# Replacing residues in an antibody Fv against a UPF0235 protein

The target is UPF0235 protein HKO70_01645, from Acidimicrobiia: MADPLRFEVRVRPRARSTSVGGTWGPADALVVSVTAPAVDGQGNRAVLKLLASALHVRPRQLSIASGAHHRSKVIELSDPPPGTRDRLEHLRVDPG

The starting design is an antibody Fv: VH: EVQLQQSGPELVKPGASVKVSCKASGYTFTDYAIYWVKQNHGESLEWIAYINYYRGRTFYNQKFQGKATVTLDKSSSTAFMHLNSLTSEDSAVYYCARARDSIDFWGQGTLVTVSA VL: QAVVTQESALTTSPGETVTLTCRSSTGADLDGYYVNWVQEKPDHLFSGLIGVMNKRLPGVPARFSGSLTGDKAVLTITGAQTEDEAIYFCALIYGRGLVFGGGTKLTVL

Modelled complex:
Amino acid sequence: MADPLRFEVRVRPRARSTSVGGTWGPADALVVSVTAPAVDGQGNRAVLKLLASALHVRPRQLSIASGAHHRSKVIELSDPPPGTRDRLEHLRVDPG
Amino acid sequence: EVQLQQSGPELVKPGASVKVSCKASGYTFTDYAIYWVKQNHGESLEWIAYINYYRGRTFYNQKFQGKATVTLDKSSSTAFMHLNSLTSEDSAVYYCARARDSIDFWGQGTLVTVSA
Amino acid sequence: QAVVTQESALTTSPGETVTLTCRSSTGADLDGYYVNWVQEKPDHLFSGLIGVMNKRLPGVPARFSGSLTGDKAVLTITGAQTEDEAIYFCALIYGRGLVFGGGTKLTVL
């Protein structure tokens, strides 16, 4: 079992389309664009679903460690597959 | 103890260049970005640029494009800002500050005086 | 073009509660920014006070608190001390940029 991986995301709500890619702020938070207008439970589920697809993991491996009601969130990925850190860096440099 | 130690004051002539250093200690240098900030004669603050160490990405305030160049030396945990083609308008105190999501620690400032 | 405005100067007395304001110049909400409060003491001594989500930064006295509602961020000093005489800036991170308010000079007499 691999140690959990934590990383920062910045949610862009009410986007024209969904995407995962690029960075925001001095911590290079990974940008997640969603069409939903809110940072509520359904918005959070959409964010986790997009991240799971982008990182090739199951949604249940992802949780919000902090910032559930804010655009800036810390995500925890349990049991990350090998190469997840490289995949994450690839998403950060590839504008979505 | 987190510290950002900046290089000493500079007195230079118009048209010269200056390189300000900002040495970090007391933390993992690669976990934080470094912002560079200008303060004109104790007045307003202006953001110049920031540099993200672990990716080496730089971003500039458009006003300072071509004036300022920011770099890092990872082996010495030191950030640098080079200011070229100096004029009297560049006379100011310049600061480095670290940030991750919050801006918490600042250097002591470097006075740059441009005088004929 | 200021993104935010602050009071230019305020005067208070030791023991009083004082509020400093950082307000959007356009009326736009500030929740899209990382809002920070920074203190400048004499001889260019800068330090962070309040960070993202109004978190008091480590080592900052408990009398300092922040709030953010809509187009306004507020720094509150509950029971001002003479050593709180300083200039206070709000500092806003938006994407890759950083914008400062004009600063509030607080005098404690």

The target site spans Glu8 and Arg10, a strand and loop from Thr23 to Ala29, a stretch from Ser66 to Ser72, and helical Glu89, Arg92 and Val93. Binder residues carry VH or VL labels and are numbered sequentially along each chain.

Every structure and outcome here comes from computation, not measurement. Each candidate is compared with the parent, the best design so far.

## VH R100K and VL D31P

The starting design has no reliable pose, so neither old residue has known contacts. Do these CDR-H3 and CDR-L1 replacements make a better or worse binder?

Prediction: A worse binder. The pose remains uncertain, leaving no contacts to explain why.

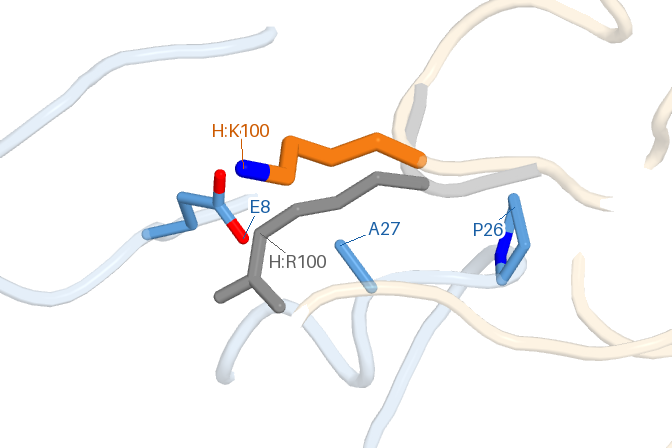
VH R100K with target Glu8, Pro26 and Ala27; close-ups show old side chains in gray, new ones in orange and target residues in blue. Throughout, dashed lines are the polar contacts of just the one model drawn; only those that persist from model to model count as bonds in the text.

## VH Y54E and R55N

These CDR-H2 neighbors also lack assignable contacts. Is binding increased, decreased or unchanged?

Prediction: Decreased. The loop trades a ring and a positive charge for an acid and an amide, but without a trustworthy pose the cause is unclear.

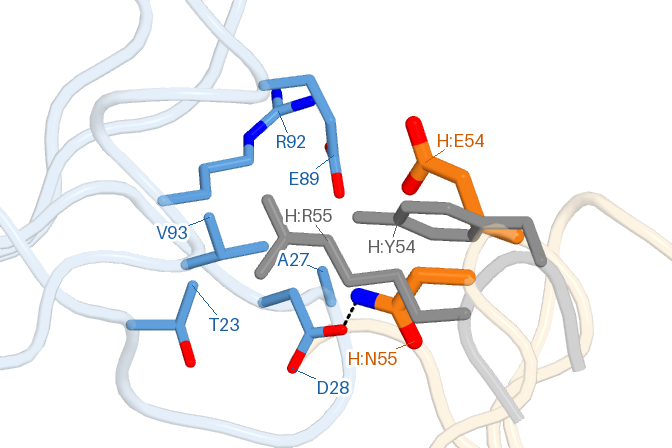
VH Y54E and R55N with target Asp28, Glu89 and Arg92.

## VL G95D and R96K

Neither CDR-L3 residue has an established partner. If we introduce this pair, does binding go down?

Prediction: No, it goes up, and this candidate becomes the parent. A credible pose appears: VL Asp95 rests against target Trp24 and hydrogen-bonds to the Gly25 backbone, while VL Lys96 grazes Thr23. Aspartate may supply an anchor that glycine cannot, though the replacements are not tested separately.

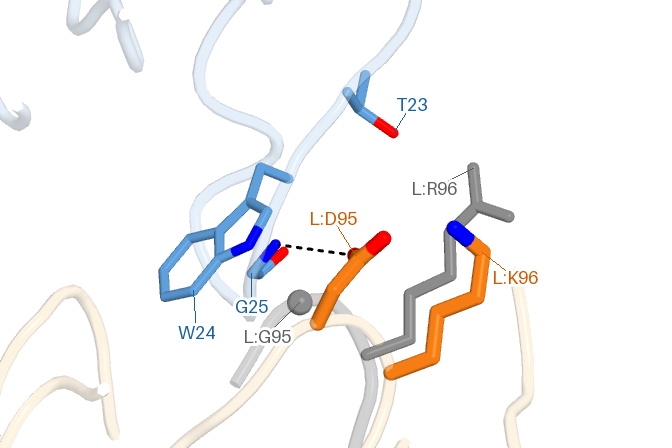
VL G95D and R96K with target Thr23, Trp24 and Gly25.

## VH Y50H and VL D95L

VH Tyr50 lies against target Pro26, and VL Asp95 holds Trp24 and Gly25. How would these replacements change engagement?

Prediction: They weaken it greatly, and the pose becomes unreliable. Leucine's side chain cannot hydrogen-bond, and histidine offers proline a smaller ring; either could matter.

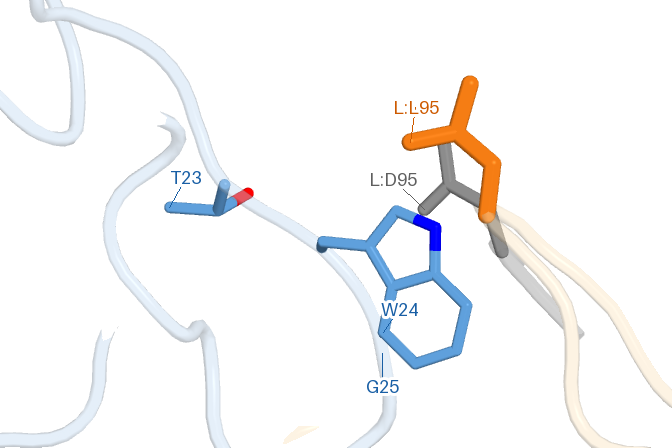
VL D95L with target Thr23, Trp24 and Gly25.

## VH R100W and VL Y34W

VH Arg100 forms a salt bridge with target Glu8. VL Tyr34 touches Trp24 and Ser72, hydrogen-bonding to the latter. What do two tryptophans do to binding?

Prediction: They impair it severely. No dependable pose remains, perhaps because the salt bridge is impossible or the bulky rings fit poorly.

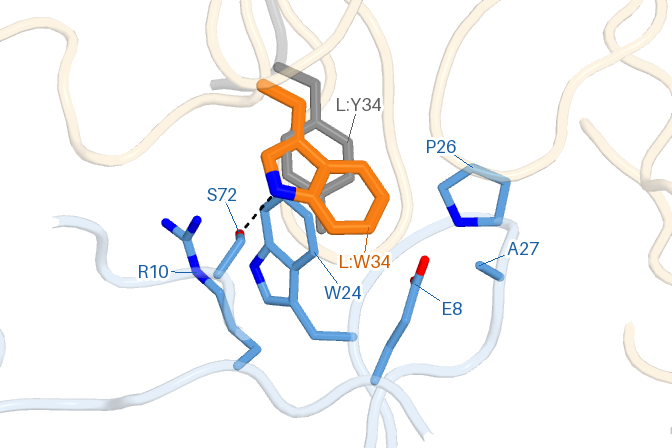
VL Y34W with target Arg10, Trp24, Pro26 and Ser72.

## VH R55H and VL D95G

VH Arg55 pairs with target Glu89 and leans on Val93, while VL Asp95 contacts Trp24 and Gly25. Is this candidate a better or worse binder?

Prediction: A worse binder. VH His55 touches Glu89 without a salt bridge. VL Gly95 bonds to Gly25 backbone to backbone but leaves Trp24. New packing, VH Tyr54 on Arg92 and VH Ala99 on Pro26, apparently cannot compensate.

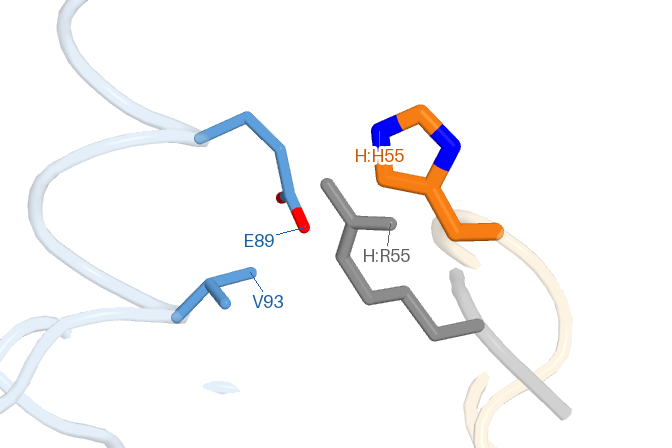
VH R55H with target Glu89 and Val93.

## VH R55L and R100L

These arginines form salt bridges with target Glu89 and Glu8, respectively. With leucines there, is binding increased, decreased or unchanged?

Prediction: Decreased, with no convincing pose. Leucine offers packing but no charge, so losing both ionic anchors is a plausible cause.

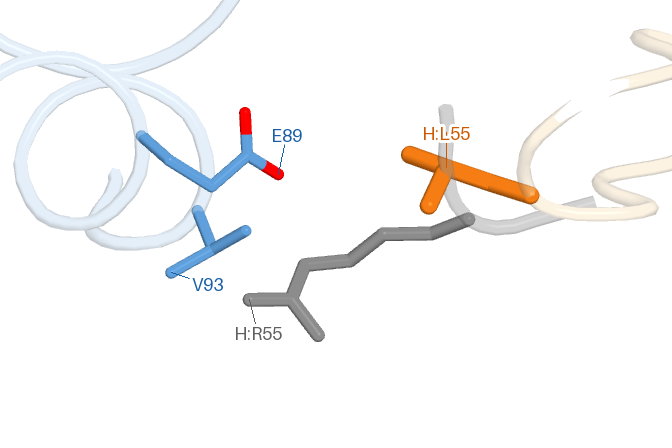
VH R55L with target Glu89 and Val93.

## VL G32D and G97L

In CDR-L1, Gly32 hydrogen-bonds through its backbone to target Arg10. In CDR-L3, Gly97 has no lasting target contact. If we replace both, does binding go down?

Prediction: No, it rises sharply, giving a new parent. VL Asp32 and the existing VL Asp29 both form salt bridges with target Arg71. VL Asp31 takes up a backbone bond to Arg10, and VH Tyr50 bonds to the Pro26 backbone.

The contacts of VH Ala33 with Pro26 and VH Arg55 with Val93 disappear, as does VL Tyr34's bond to Ser72. Charge pairing at Arg71 probably outweighs these losses, though VL Leu97, still without a steady contact, could help indirectly.

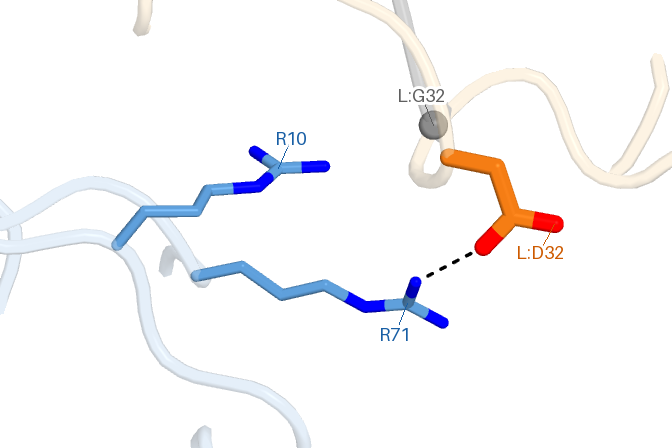
VL G32D with target Arg10 and Arg71.

## VH Y54F and I103L

VH Tyr54 only brushes target Glu89, and VH Ile103 in CDR-H3 makes no consistent contact. How would these conservative replacements change engagement?

Prediction: They strengthen it, and both are carried forward. VH Phe54 skims Asp28, while VH Leu103 has no steady partner. VH Ala33 regains Pro26, VH Arg55 settles against Arg92 despite their like charges, and VL Met53 leaves Ser72. A subtle repositioning may be responsible, as the new side chains' own contacts explain little.

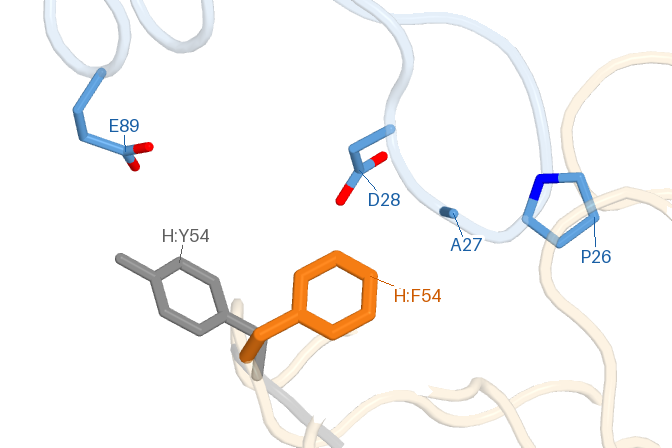
VH Y54F with target Asp28 and Glu89.

## VH R55K and R100Q

VH Arg55 now forms salt bridges with target Asp28 and Glu89 and touches Arg92. VH Arg100 pairs with Glu8 and holds Ala27 through packing and a backbone bond. What do these replacements do to binding?

Prediction: They impair it. VH Lys55 keeps only Glu89, and VH Gln100 only Ala27. The missing salt bridges probably matter; arginine's broad charged tip can span two acids more readily than lysine's.

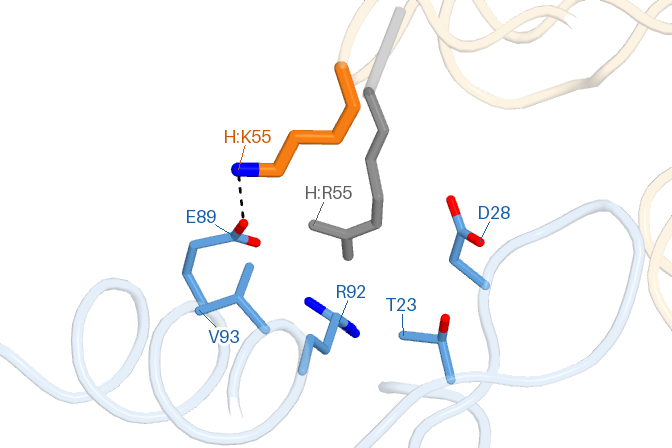
VH R55K with target Asp28, Glu89 and Arg92.

## VH Y35R and R57V

In CDR-H1, Tyr35 sits against target Pro26; in CDR-H2, Arg57 lightly touches Thr23 and Asp28. Does this pair make a better or worse binder?

Prediction: A much worse binder, with no reliable pose. Swapping a ring for a charge beside the nonpolar proline is the likelier cause, although the valine may contribute.

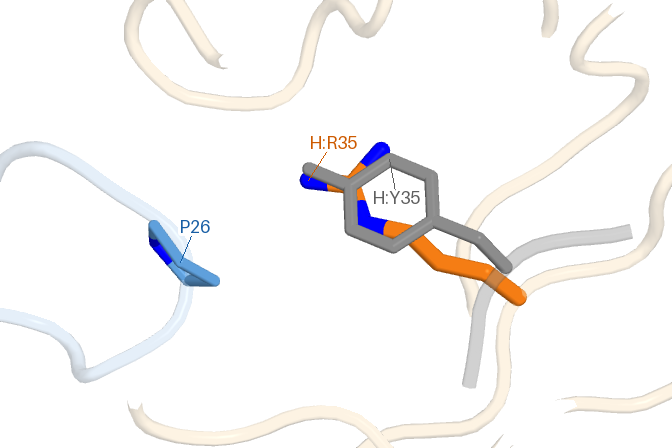
VH Y35R with target Pro26.

## VH N52S and VL K55S

VH Asn52 hydrogen-bonds to target Asp28, while VL Lys55 in CDR-L2 has no regular partner. Is binding increased, decreased or unchanged?

Prediction: Essentially unchanged, so the parent stays. Neither serine makes a steady contact. VH Arg55 stops packing on Asp28 and leaves Arg92, while VH Phe54 gains Pro26. The asparagine's bond seems dispensable, or these shifts offset its loss.

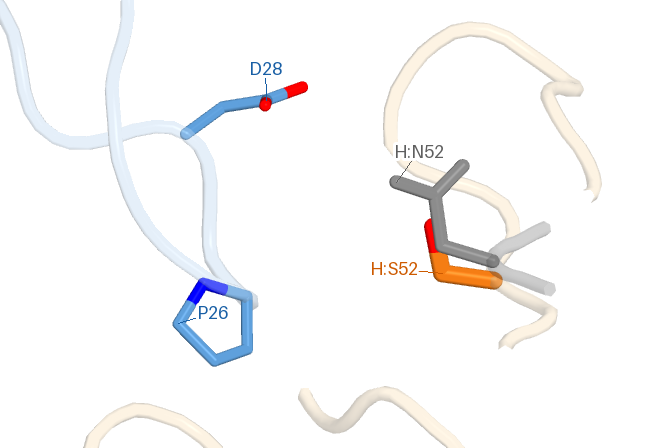
VH N52S with target Pro26 and Asp28.

## VL D29I and D32T

Both aspartates form salt bridges with target Arg71. If we replace them, does binding go down?

Prediction: Yes, it drops steeply. VL Ile29 has no steady contact, and VL Thr32 merely grazes Arg10 and Trp24. VL Asp31 moves against Arg71 and VL Tyr34 regains its Ser72 bond, while VH Ala33 loses Pro26. The acidic pair looks important, though each member's share is unknown.

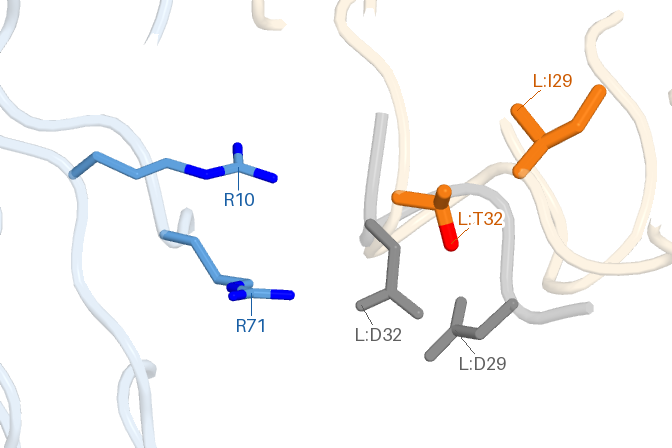
VL D29I and D32T with target Arg10 and Arg71.

## VH R100F and VL D31M

VH Arg100 holds target Glu8 and Ala27, and VL Asp31 bonds to Arg10 through its backbone. How would these replacements change engagement?

Prediction: They weaken it. VH Phe100 keeps Ala27 and VL Met31 keeps Arg10, as backbone bonds can survive a side-chain swap. Glu8, however, loses its salt bridge and now lies near VH Asp101, a likely source of repulsion.

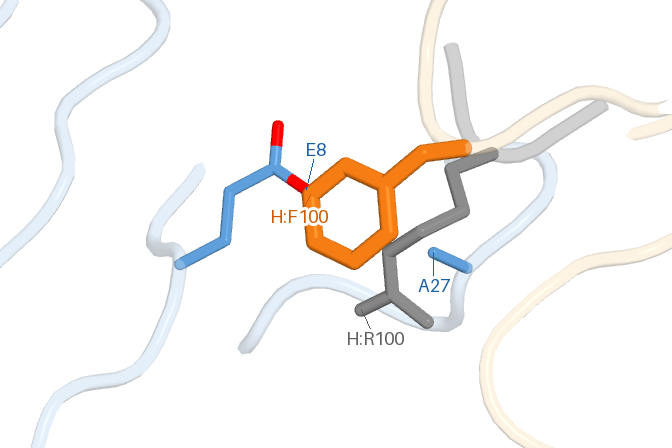
VH R100F with target Glu8 and Ala27.

## VH Y50L and VL D95G

VH Tyr50 packs against target Pro26 and bonds to its backbone; VL Asp95 contacts Trp24 and Gly25. What does this pair do to binding?

Prediction: It impairs binding greatly. VH Leu50 still touches Pro26 but loses the hydrogen bond, and VL Gly95 retains only a backbone bond to Gly25. Loosening two holds on the same target loop probably explains the large drop.

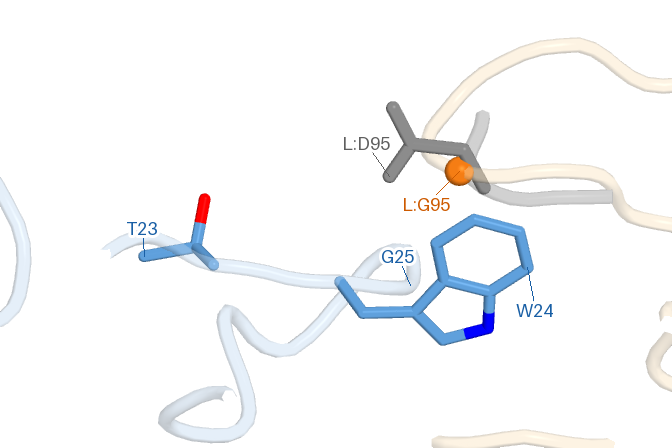
VL D95G with target Thr23, Trp24 and Gly25.

## VH R55Y and VL Y33W

VH Arg55 bridges target Asp28 and Glu89 beside Arg92, while VL Tyr33 brushes Arg10 and Trp24. Is this candidate a better or worse binder?

Prediction: A worse binder. VH Tyr55 touches both acids and hydrogen-bonds to Glu89, which likely falls short of two salt bridges. VL Trp33 only skims Arg10.

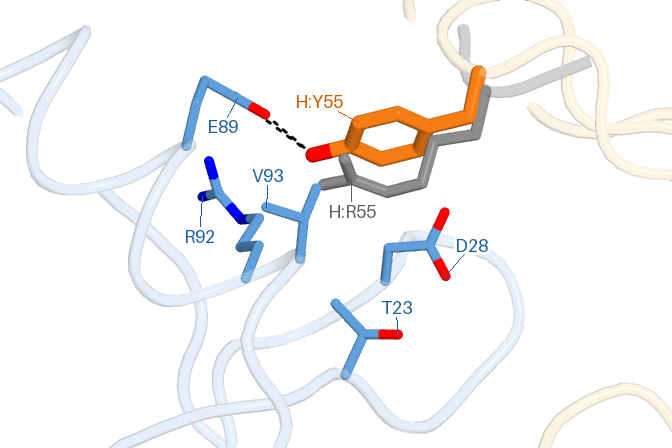
VH R55Y with target Asp28, Glu89 and Arg92.

## What the target wants

The best design carries VH Y54F and I103L with VL G32D, G95D, R96K and G97L. It has a confidently modelled interface and is predicted to bind far better than the start.

Its sequence is: VH: EVQLQQSGPELVKPGASVKVSCKASGYTFTDYAIYWVKQNHGESLEWIAYINYFRGRTFYNQKFQGKATVTLDKSSSTAFMHLNSLTSEDSAVYYCARARDSLDFWGQGTLVTVSA VL: QAVVTQESALTTSPGETVTLTCRSSTGADLDDYYVNWVQEKPDHLFSGLIGVMNKRLPGVPARFSGSLTGDKAVLTITGAQTEDEAIYFCALIYDKLLVFGGGTKLTVL

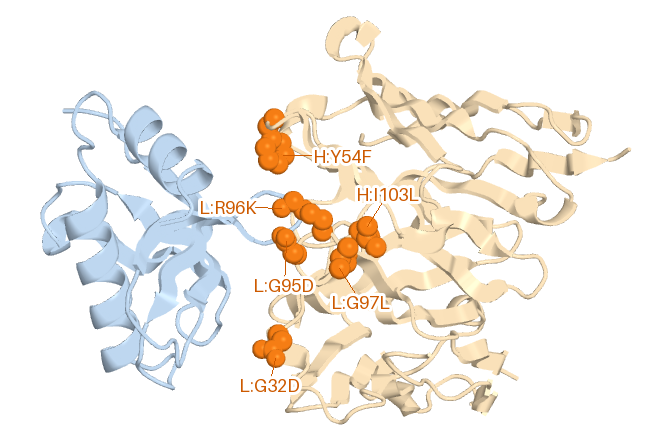
The final complex, with the target pale blue, the binder pale orange and side chains that differ from the start as orange spheres.

The predictions favor a close grip on target Trp24 through Asp28. VH Ala33, Tyr35 and Tyr50 surround Pro26 along with VL Tyr34 and Ile93, and the tyrosines seem worth keeping. VL Tyr94 and Asp95 meet Trp24, with the short, polar Asp95 also bonding to the Gly25 backbone. VL Lys96 contacts Gly25 and pairs with Asp28.

Around that core, they favor complementary charges: acids at VL 29 and 32 for Arg71, arginine at VH 55 for Asp28 and Glu89, and arginine at VH 100 for Glu8. VH 52 and VL 55 appear to tolerate serine.

Because replacements come in pairs, these individual preferences remain inferences. The predictions argue against neutralizing those charges, substituting lysine for either arginine, putting a charge at VH 35, or giving up the hydrogen-bonding side chains at VH 50 and VL 95.